Scientist: What surface does this nanobody cover on KhpA, the RNA-binding protein from Clostridia?

The target sequence is: MADLNKLLTDISRSIVDDPDGVTVTEISNENGTVCFELNVSENDVGKVIGRHGRIAKAIRMVMKAAASTEGKRVSVDIR

The starting binder is: DVQLVESGGGLVQPGGSLRLSCAASESYLSPYVMAWYRQGPGEQRELVAVILSSGRTVYADSVKGRFTISRDNAKNMVYLLMSNLRPEDTAVYYCNRFMGGPWGQGTQVTVSS

Colleague: It covers a largely hydrophobic helical face, including target Leu7, Ile11, Ile15, Ile59 and Val62, with polar residues alongside. Every structure and outcome here is predicted rather than measured. Numbering runs sequentially along each chain, not by an antibody scheme.

Scientist: Imagine the starting binder with only S53P in CDR2 and M99E in CDR3. How does its affinity compare?

Colleague: It is predicted to be higher, so this becomes the incumbent, the design that further mutations build on. Binder Ser53 has no stable contact, while proline grazes target Ser14. Binder Met99 rests against target Ile15 and Ile55, while glutamate only brushes Ile55. These contacts don't explain the gain, and neither mutation can be credited alone.

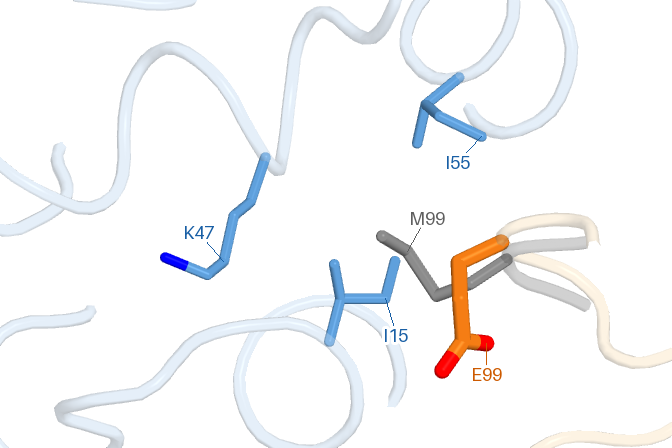
M99E is shown with target Ile15, Lys47 and Ile55, with the old side chain gray, the new one orange and target residues blue. The close-ups each come from a single predicted structure, whose polar contacts are dashed; the text counts only contacts that most of the models share.

Scientist: Is binding lost with Y59G and F98Y?

Colleague: Yes, predicted binding declines sharply. Binder Tyr59 only grazes target Ala65, but Phe98 nestles among target Ile11, Ile15, Ala58, Ile59 and Val62. The variant has no reliable placement. A hydroxyl may be costly in that nonpolar pocket, or glycine may loosen CDR2.

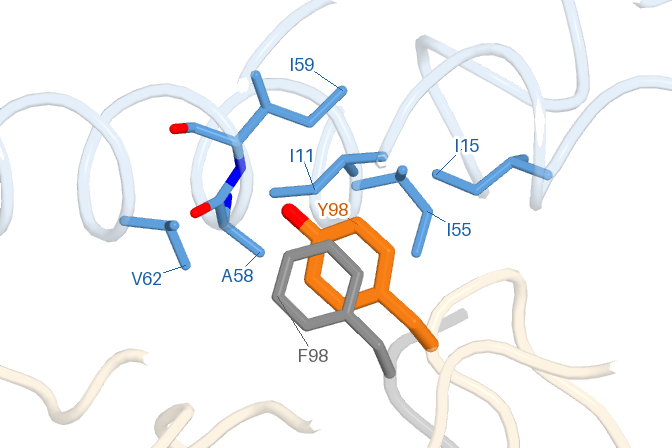
F98Y is shown among target Ile11, Ile15, Ala58, Ile59 and Val62.

Scientist: Do R56I and F98L reduce affinity?

Colleague: Yes, they reduce the predicted affinity. Binder Arg56 hydrogen-bonds to the backbone of target Asp3 and lies against Leu7, whereas isoleucine just brushes Leu7. In the pocket, binder Leu98 retains only target Ala58, probably filling less space than the ring. Binder Leu47 and Val50 gain packing against target Met61 and Val62 respectively, but binder Lys64 loses its hydrogen bond to target Thr69.

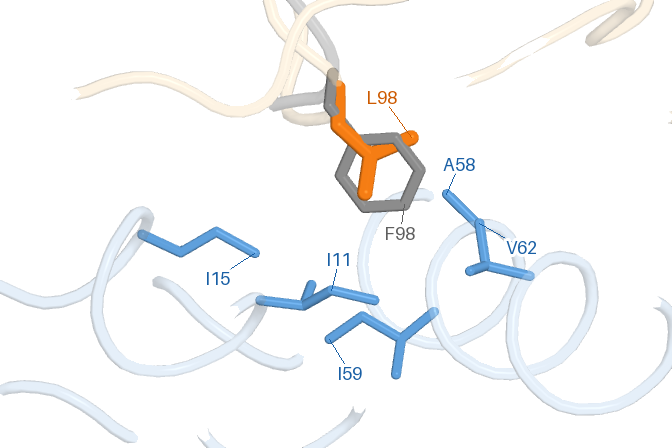
F98L is shown with target Ile11, Ile15, Ala58, Ile59 and Val62.

Scientist: Suppose a version differs from the incumbent only by L52R and Y59P. How does it compare?

Colleague: Its predicted affinity is far lower. Binder Leu52 sits against target Leu7, Asp10 and Ile11, and Tyr59 skims target Ala65. The variant's contacts are uncertain. Arginine may put charge too near nonpolar side chains, and proline may distort the CDR2 backbone.

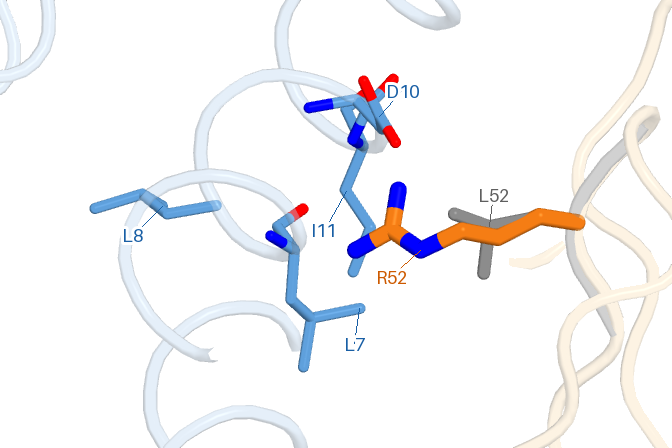
L52R is laid onto the earlier design's pose beside target Leu7, Asp10 and Ile11.

Scientist: Is binding lost with V58I and F98H?

Colleague: Yes, modelled binding falls steeply, with no dependable arrangement of the complex. Binder Val58 contacts target Leu7 and Val62, where isoleucine could be crowded. Histidine keeps a ring at binder position 98, but a smaller, more polar one that plausibly suits the pocket poorly.

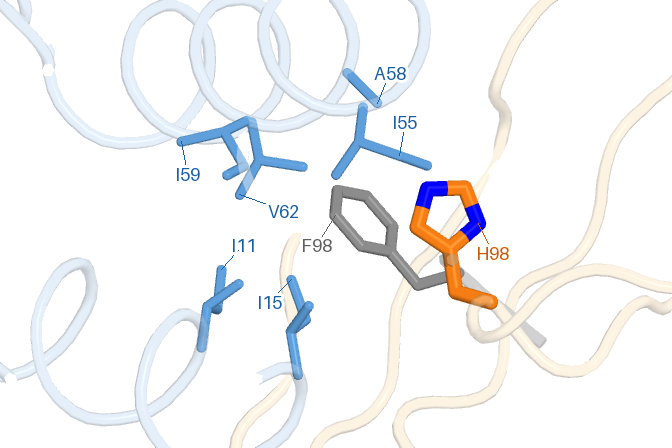
F98H is overlaid on the earlier pose among target Ile11, Ile15, Ile59 and Val62.

Scientist: Do P31G and Y32K, both in CDR1, reduce affinity?

Colleague: No, they raise the predicted affinity, and both join the incumbent. Neither original residue holds a steady contact, nor does the new glycine, while binder Lys32 lightly touches target Ser14. Binder Asp61 even loses its hydrogen bond to target Ser68. The loop may settle more comfortably, but the contacts offer no clear reason.

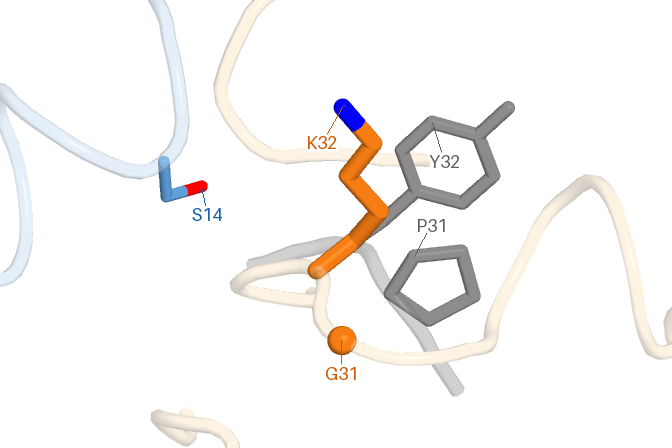
P31G and Y32K are shown with target Ser14.

Scientist: Picture that incumbent with L52P and V58Y. What happens to affinity?

Colleague: It is expected to be much lower. Binder Tyr58 keeps valine's contacts with target Leu7 and Val62 and adds Ala66, but Pro52 gives up leucine's contact with target Leu7. Binder Arg56 also leaves Leu7, and binder Lys64 loses its hydrogen bond to the backbone of target Ala65. Proline's constraint or tyrosine's bulk may displace the neighbouring residues.

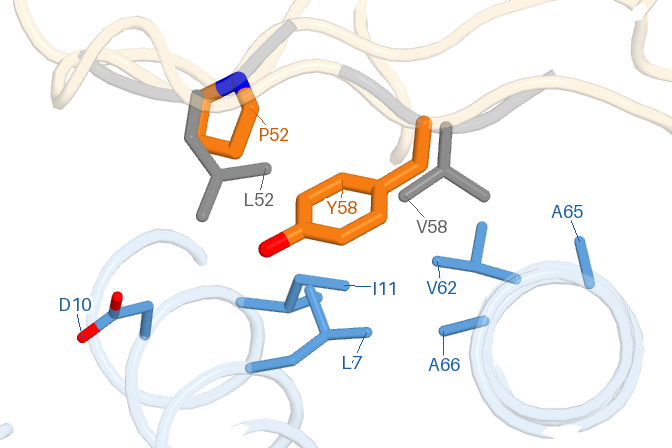
V58Y and L52P are shown with target Leu7, Asp10, Ile11, Val62 and Ala66.

Scientist: Is binding lost with L52I and E99M?

Colleague: Yes, computed binding declines greatly. Binder Ile52 meets target Leu7 just as leucine does. Binder Glu99 only skims target Ser14, Ile15 and Ile55, while methionine presses against Ile55 and Ala58. The contacts don't account for the loss, though they show that closer packing need not mean a better design.

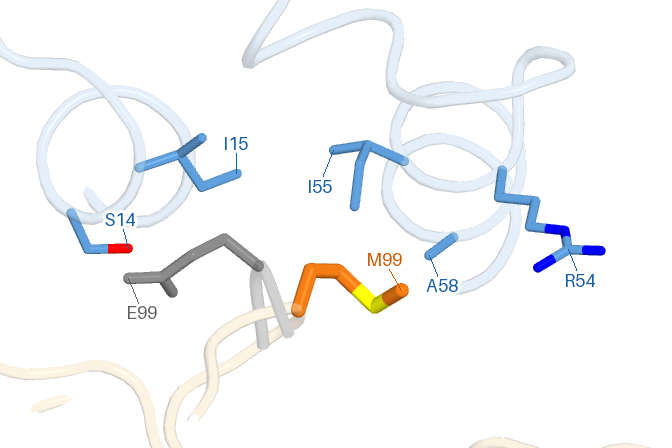
E99M is shown with target Ser14, Ile15, Arg54, Ile55 and Ala58.

Scientist: Does E99M reduce affinity when paired with R56T instead?

Colleague: Yes, the predicted reduction is again large. Binder Met99 now lies against target Ile15 and Ile55, which glutamate only brushes. Threonine loses arginine's hydrogen bond to target Asp3 and scarcely reaches Leu7. Its shortness may matter, though this round and the previous one also cast suspicion on methionine.

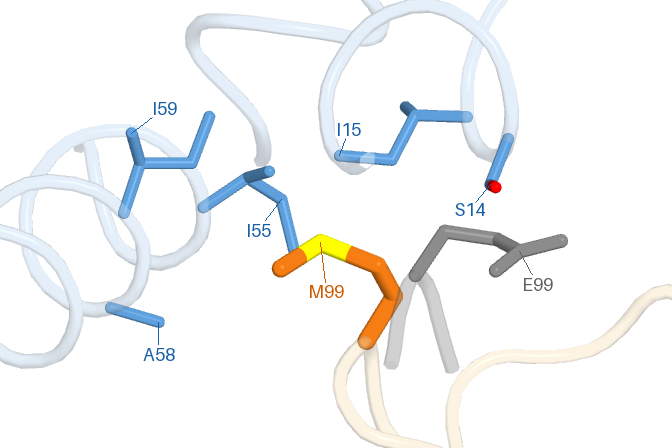
E99M is shown with target Ser14, Ile15, Ile55, Ala58 and Ile59.

Scientist: Imagine the incumbent with R56K, F98N and E99D. How does it compare?

Colleague: Predicted affinity is far lower, and no trustworthy pose emerges. Small, polar asparagine seems a poor substitute for phenylalanine in the target's pocket. Lysine and aspartate keep the original charges, but may not reproduce arginine's bond to target Asp3 or glutamate's light contacts.

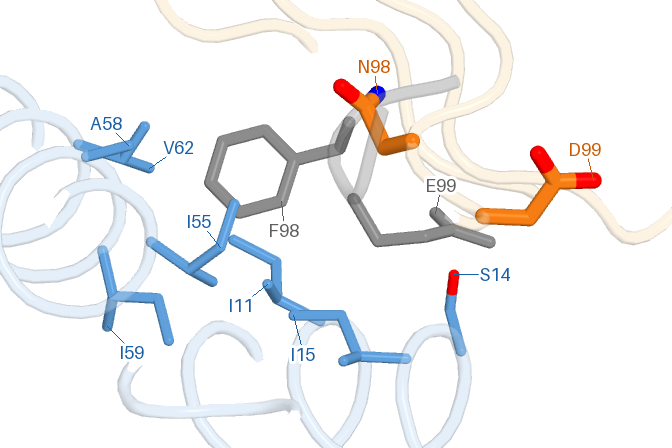
F98N and E99D are laid onto the earlier pose near target Ile11, Ser14, Ile15, Ile55 and Val62.

Scientist: Is binding lost with L29I, M34L and Y59L?

Colleague: No, predicted binding improves, and all three mutations carry forward. Binder positions 29 and 34 in CDR1 have no stable target contact before or after, and Leu59 grazes target Ala65 as tyrosine does. Direct contacts don't explain this result, so better packing within the nanobody is only a possibility.

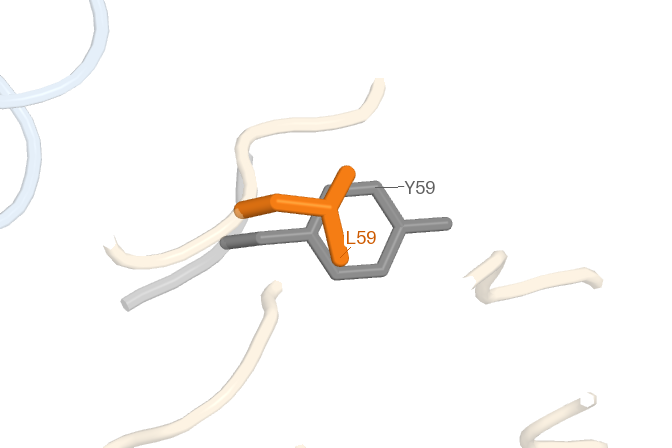
Y59L is shown with no target residue close enough to be drawn.

Scientist: Do K32R and R56G reduce affinity?

Colleague: Yes, by a wide margin in the prediction. Either side chain at binder position 32 just touches target Ser14. In this incumbent, Arg56 makes a salt bridge and a backbone hydrogen bond with target Asp3 and leans on Leu7, while glycine merely grazes target Met1. Binder Leu52 also loses target Asp10 and Ile11, suggesting that Arg56 helps seat CDR2.

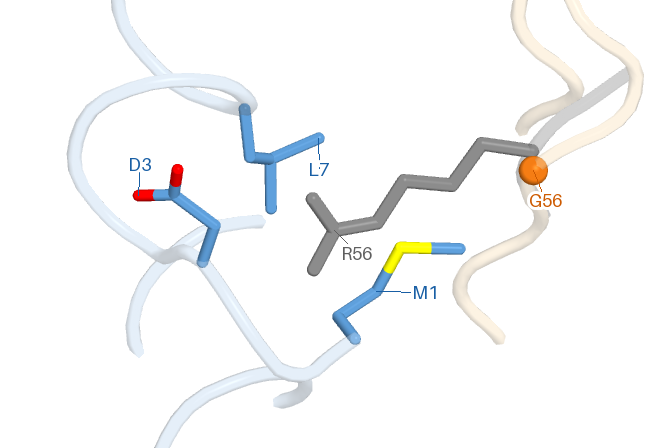
R56G is shown with target Met1, Asp3 and Leu7.

Scientist: How does a version with V33K, R56K and L59I compare?

Colleague: Its expected affinity is much lower, and its placement is unresolved. Binder Val33 rests on target Ile11, so lysine would bring charge to a nonpolar contact. At position 56, lysine lacks the branched, charged tip that arginine offers target Asp3. Binder Leu59 has only a glancing contact with target Ala65 to lose.

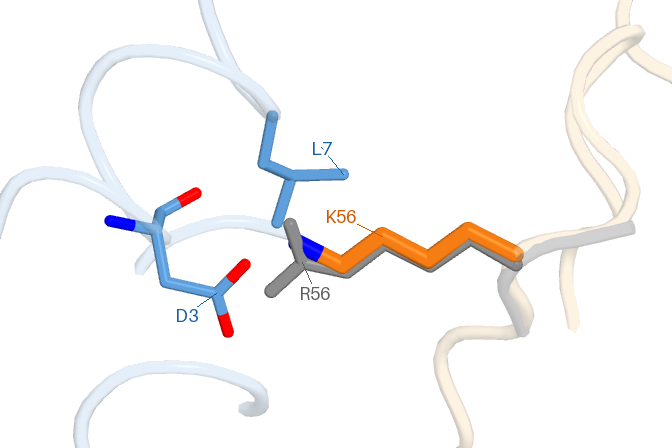
R56K is overlaid on the earlier pose beside target Asp3 and Leu7.

Scientist: Is binding lost with V33I and V58G?

Colleague: Yes, predicted binding drops heavily, leaving no reliable pose. Binder Val58 now fits against target Leu7, Val62, Ala65 and Ala66, and glycine would probably leave a gap there. The larger Ile33 might also crowd target Ile11.

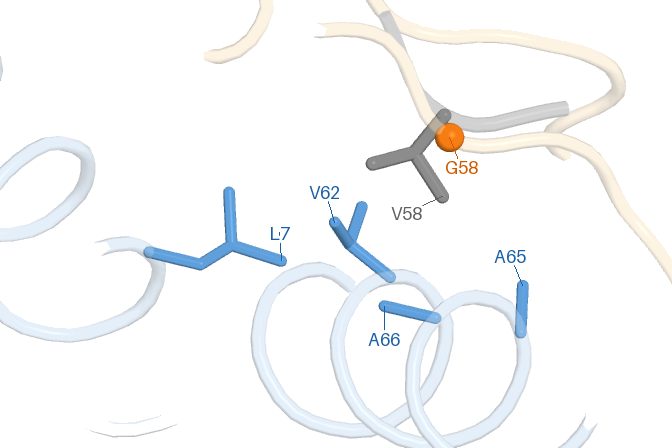
V58G is shown with target Leu7, Val62, Ala65 and Ala66.

Scientist: Do V58W, F98M and E99V reduce affinity?

Colleague: Yes, computed affinity falls a long way, and the new contacts can't be trusted. Tryptophan may overfill valine's site, while flexible methionine lacks the flat ring that occupies the target's pocket. Valine at binder position 99 also removes a charge from the pocket's edge.

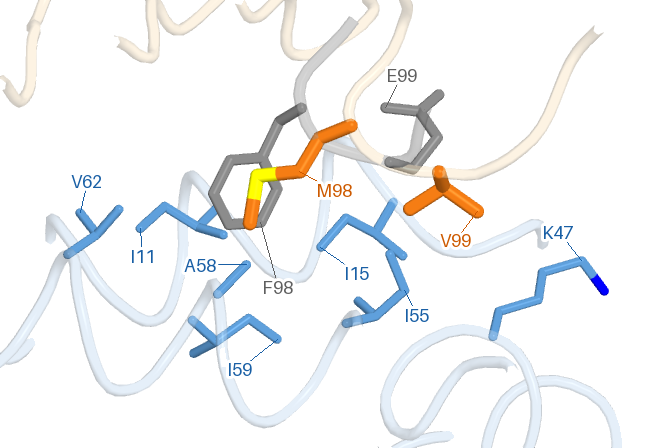
F98M and E99V are shown with target Ile11, Ile15, Lys47, Ile55 and Val62.

Scientist: Suppose only V58I and F98E are introduced. Where does affinity stand?

Colleague: It is predicted to be far below the incumbent's, with no convincing docked arrangement. Glutamate in place of binder Phe98 would bury a charge among target Ile11, Ile15 and Ile59. That looks costlier than slightly enlarging binder Val58, although this round doesn't separate them.

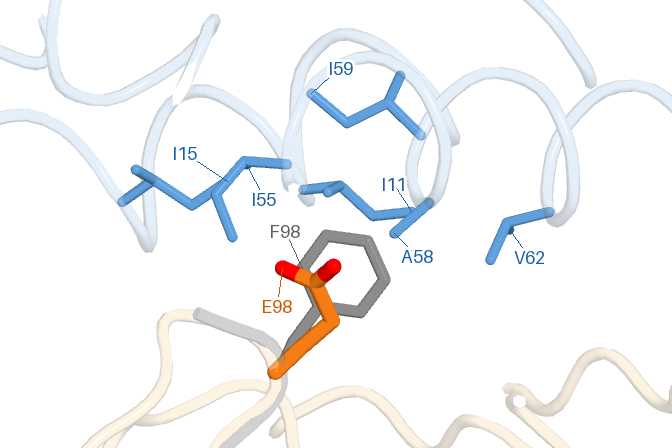
F98E is laid onto the earlier pose among target Ile11, Ile15, Ile59 and Val62.

Scientist: Is binding lost with L52R and R56Y?

Colleague: Yes, modelled binding declines severely, and the pose is uncertain. Tyrosine cannot replace binder Arg56's salt bridge to target Asp3. Arginine at position 52 could in principle pair with target Asp10, but probably disrupts the packing that leucine makes with target Leu7 and Ile11.

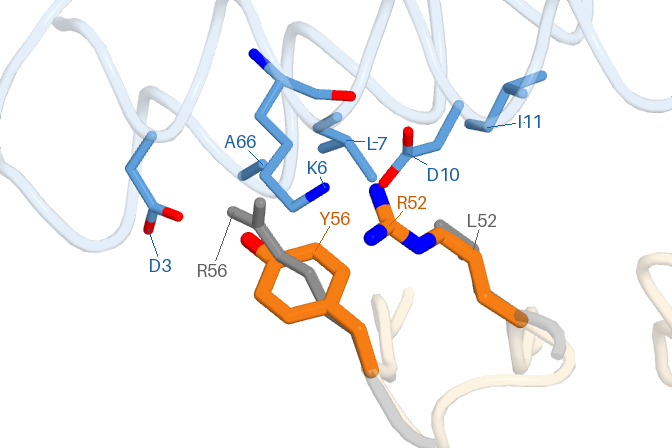
L52R and R56Y are overlaid on the earlier pose near target Asp3, Leu7, Asp10 and Ile11.

Scientist: Which design comes out best overall?

Colleague: The one carrying L29I, P31G, Y32K, M34L, S53P, Y59L and M99E. It is predicted to bind far better than the start, with a confidently modelled interface.

Its sequence is: DVQLVESGGGLVQPGGSLRLSCAASESYISGKVLAWYRQGPGEQRELVAVILPSGRTVLADSVKGRFTISRDNAKNMVYLLMSNLRPEDTAVYYCNRFEGGPWGQGTQVTVSS

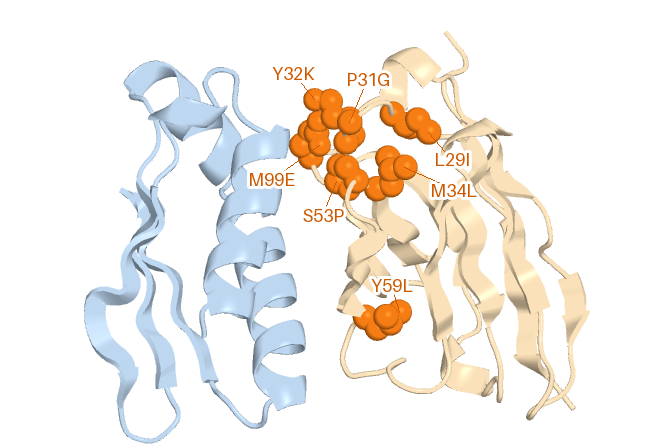
The whole final complex shows the target in pale blue and the binder in pale orange, with side chains that differ from the start as orange spheres.

Scientist: So what does this target want from a binder?

Colleague: The predictions favor phenylalanine at binder position 98, filling the pocket of target Ile11, Ile15, Ala58, Ile59 and Val62. Around it they favor modest aliphatic side chains: binder Val33 on target Ile11, Val50 on target Val62, Leu52 across target Leu7, Asp10 and Ile11, and Val58 between target Leu7 and Val62. The polar anchors are binder Arg56, paired with target Asp3, and framework Lys64, hydrogen-bonded to target Thr69 and the backbone of Ala65.

The predicted gains come from positions with little or no contact in the resulting design, including glutamate rather than methionine at 99. Every variant that alters binder Leu52, Arg56, Val58 or Phe98 fares worse, though mutations always come in groups, so individual blame is an inference. The predictions favor keeping that core and avoiding polar or smaller residues at 98, charge or proline at 52, a change of size at 58, and any loss of arginine at 56.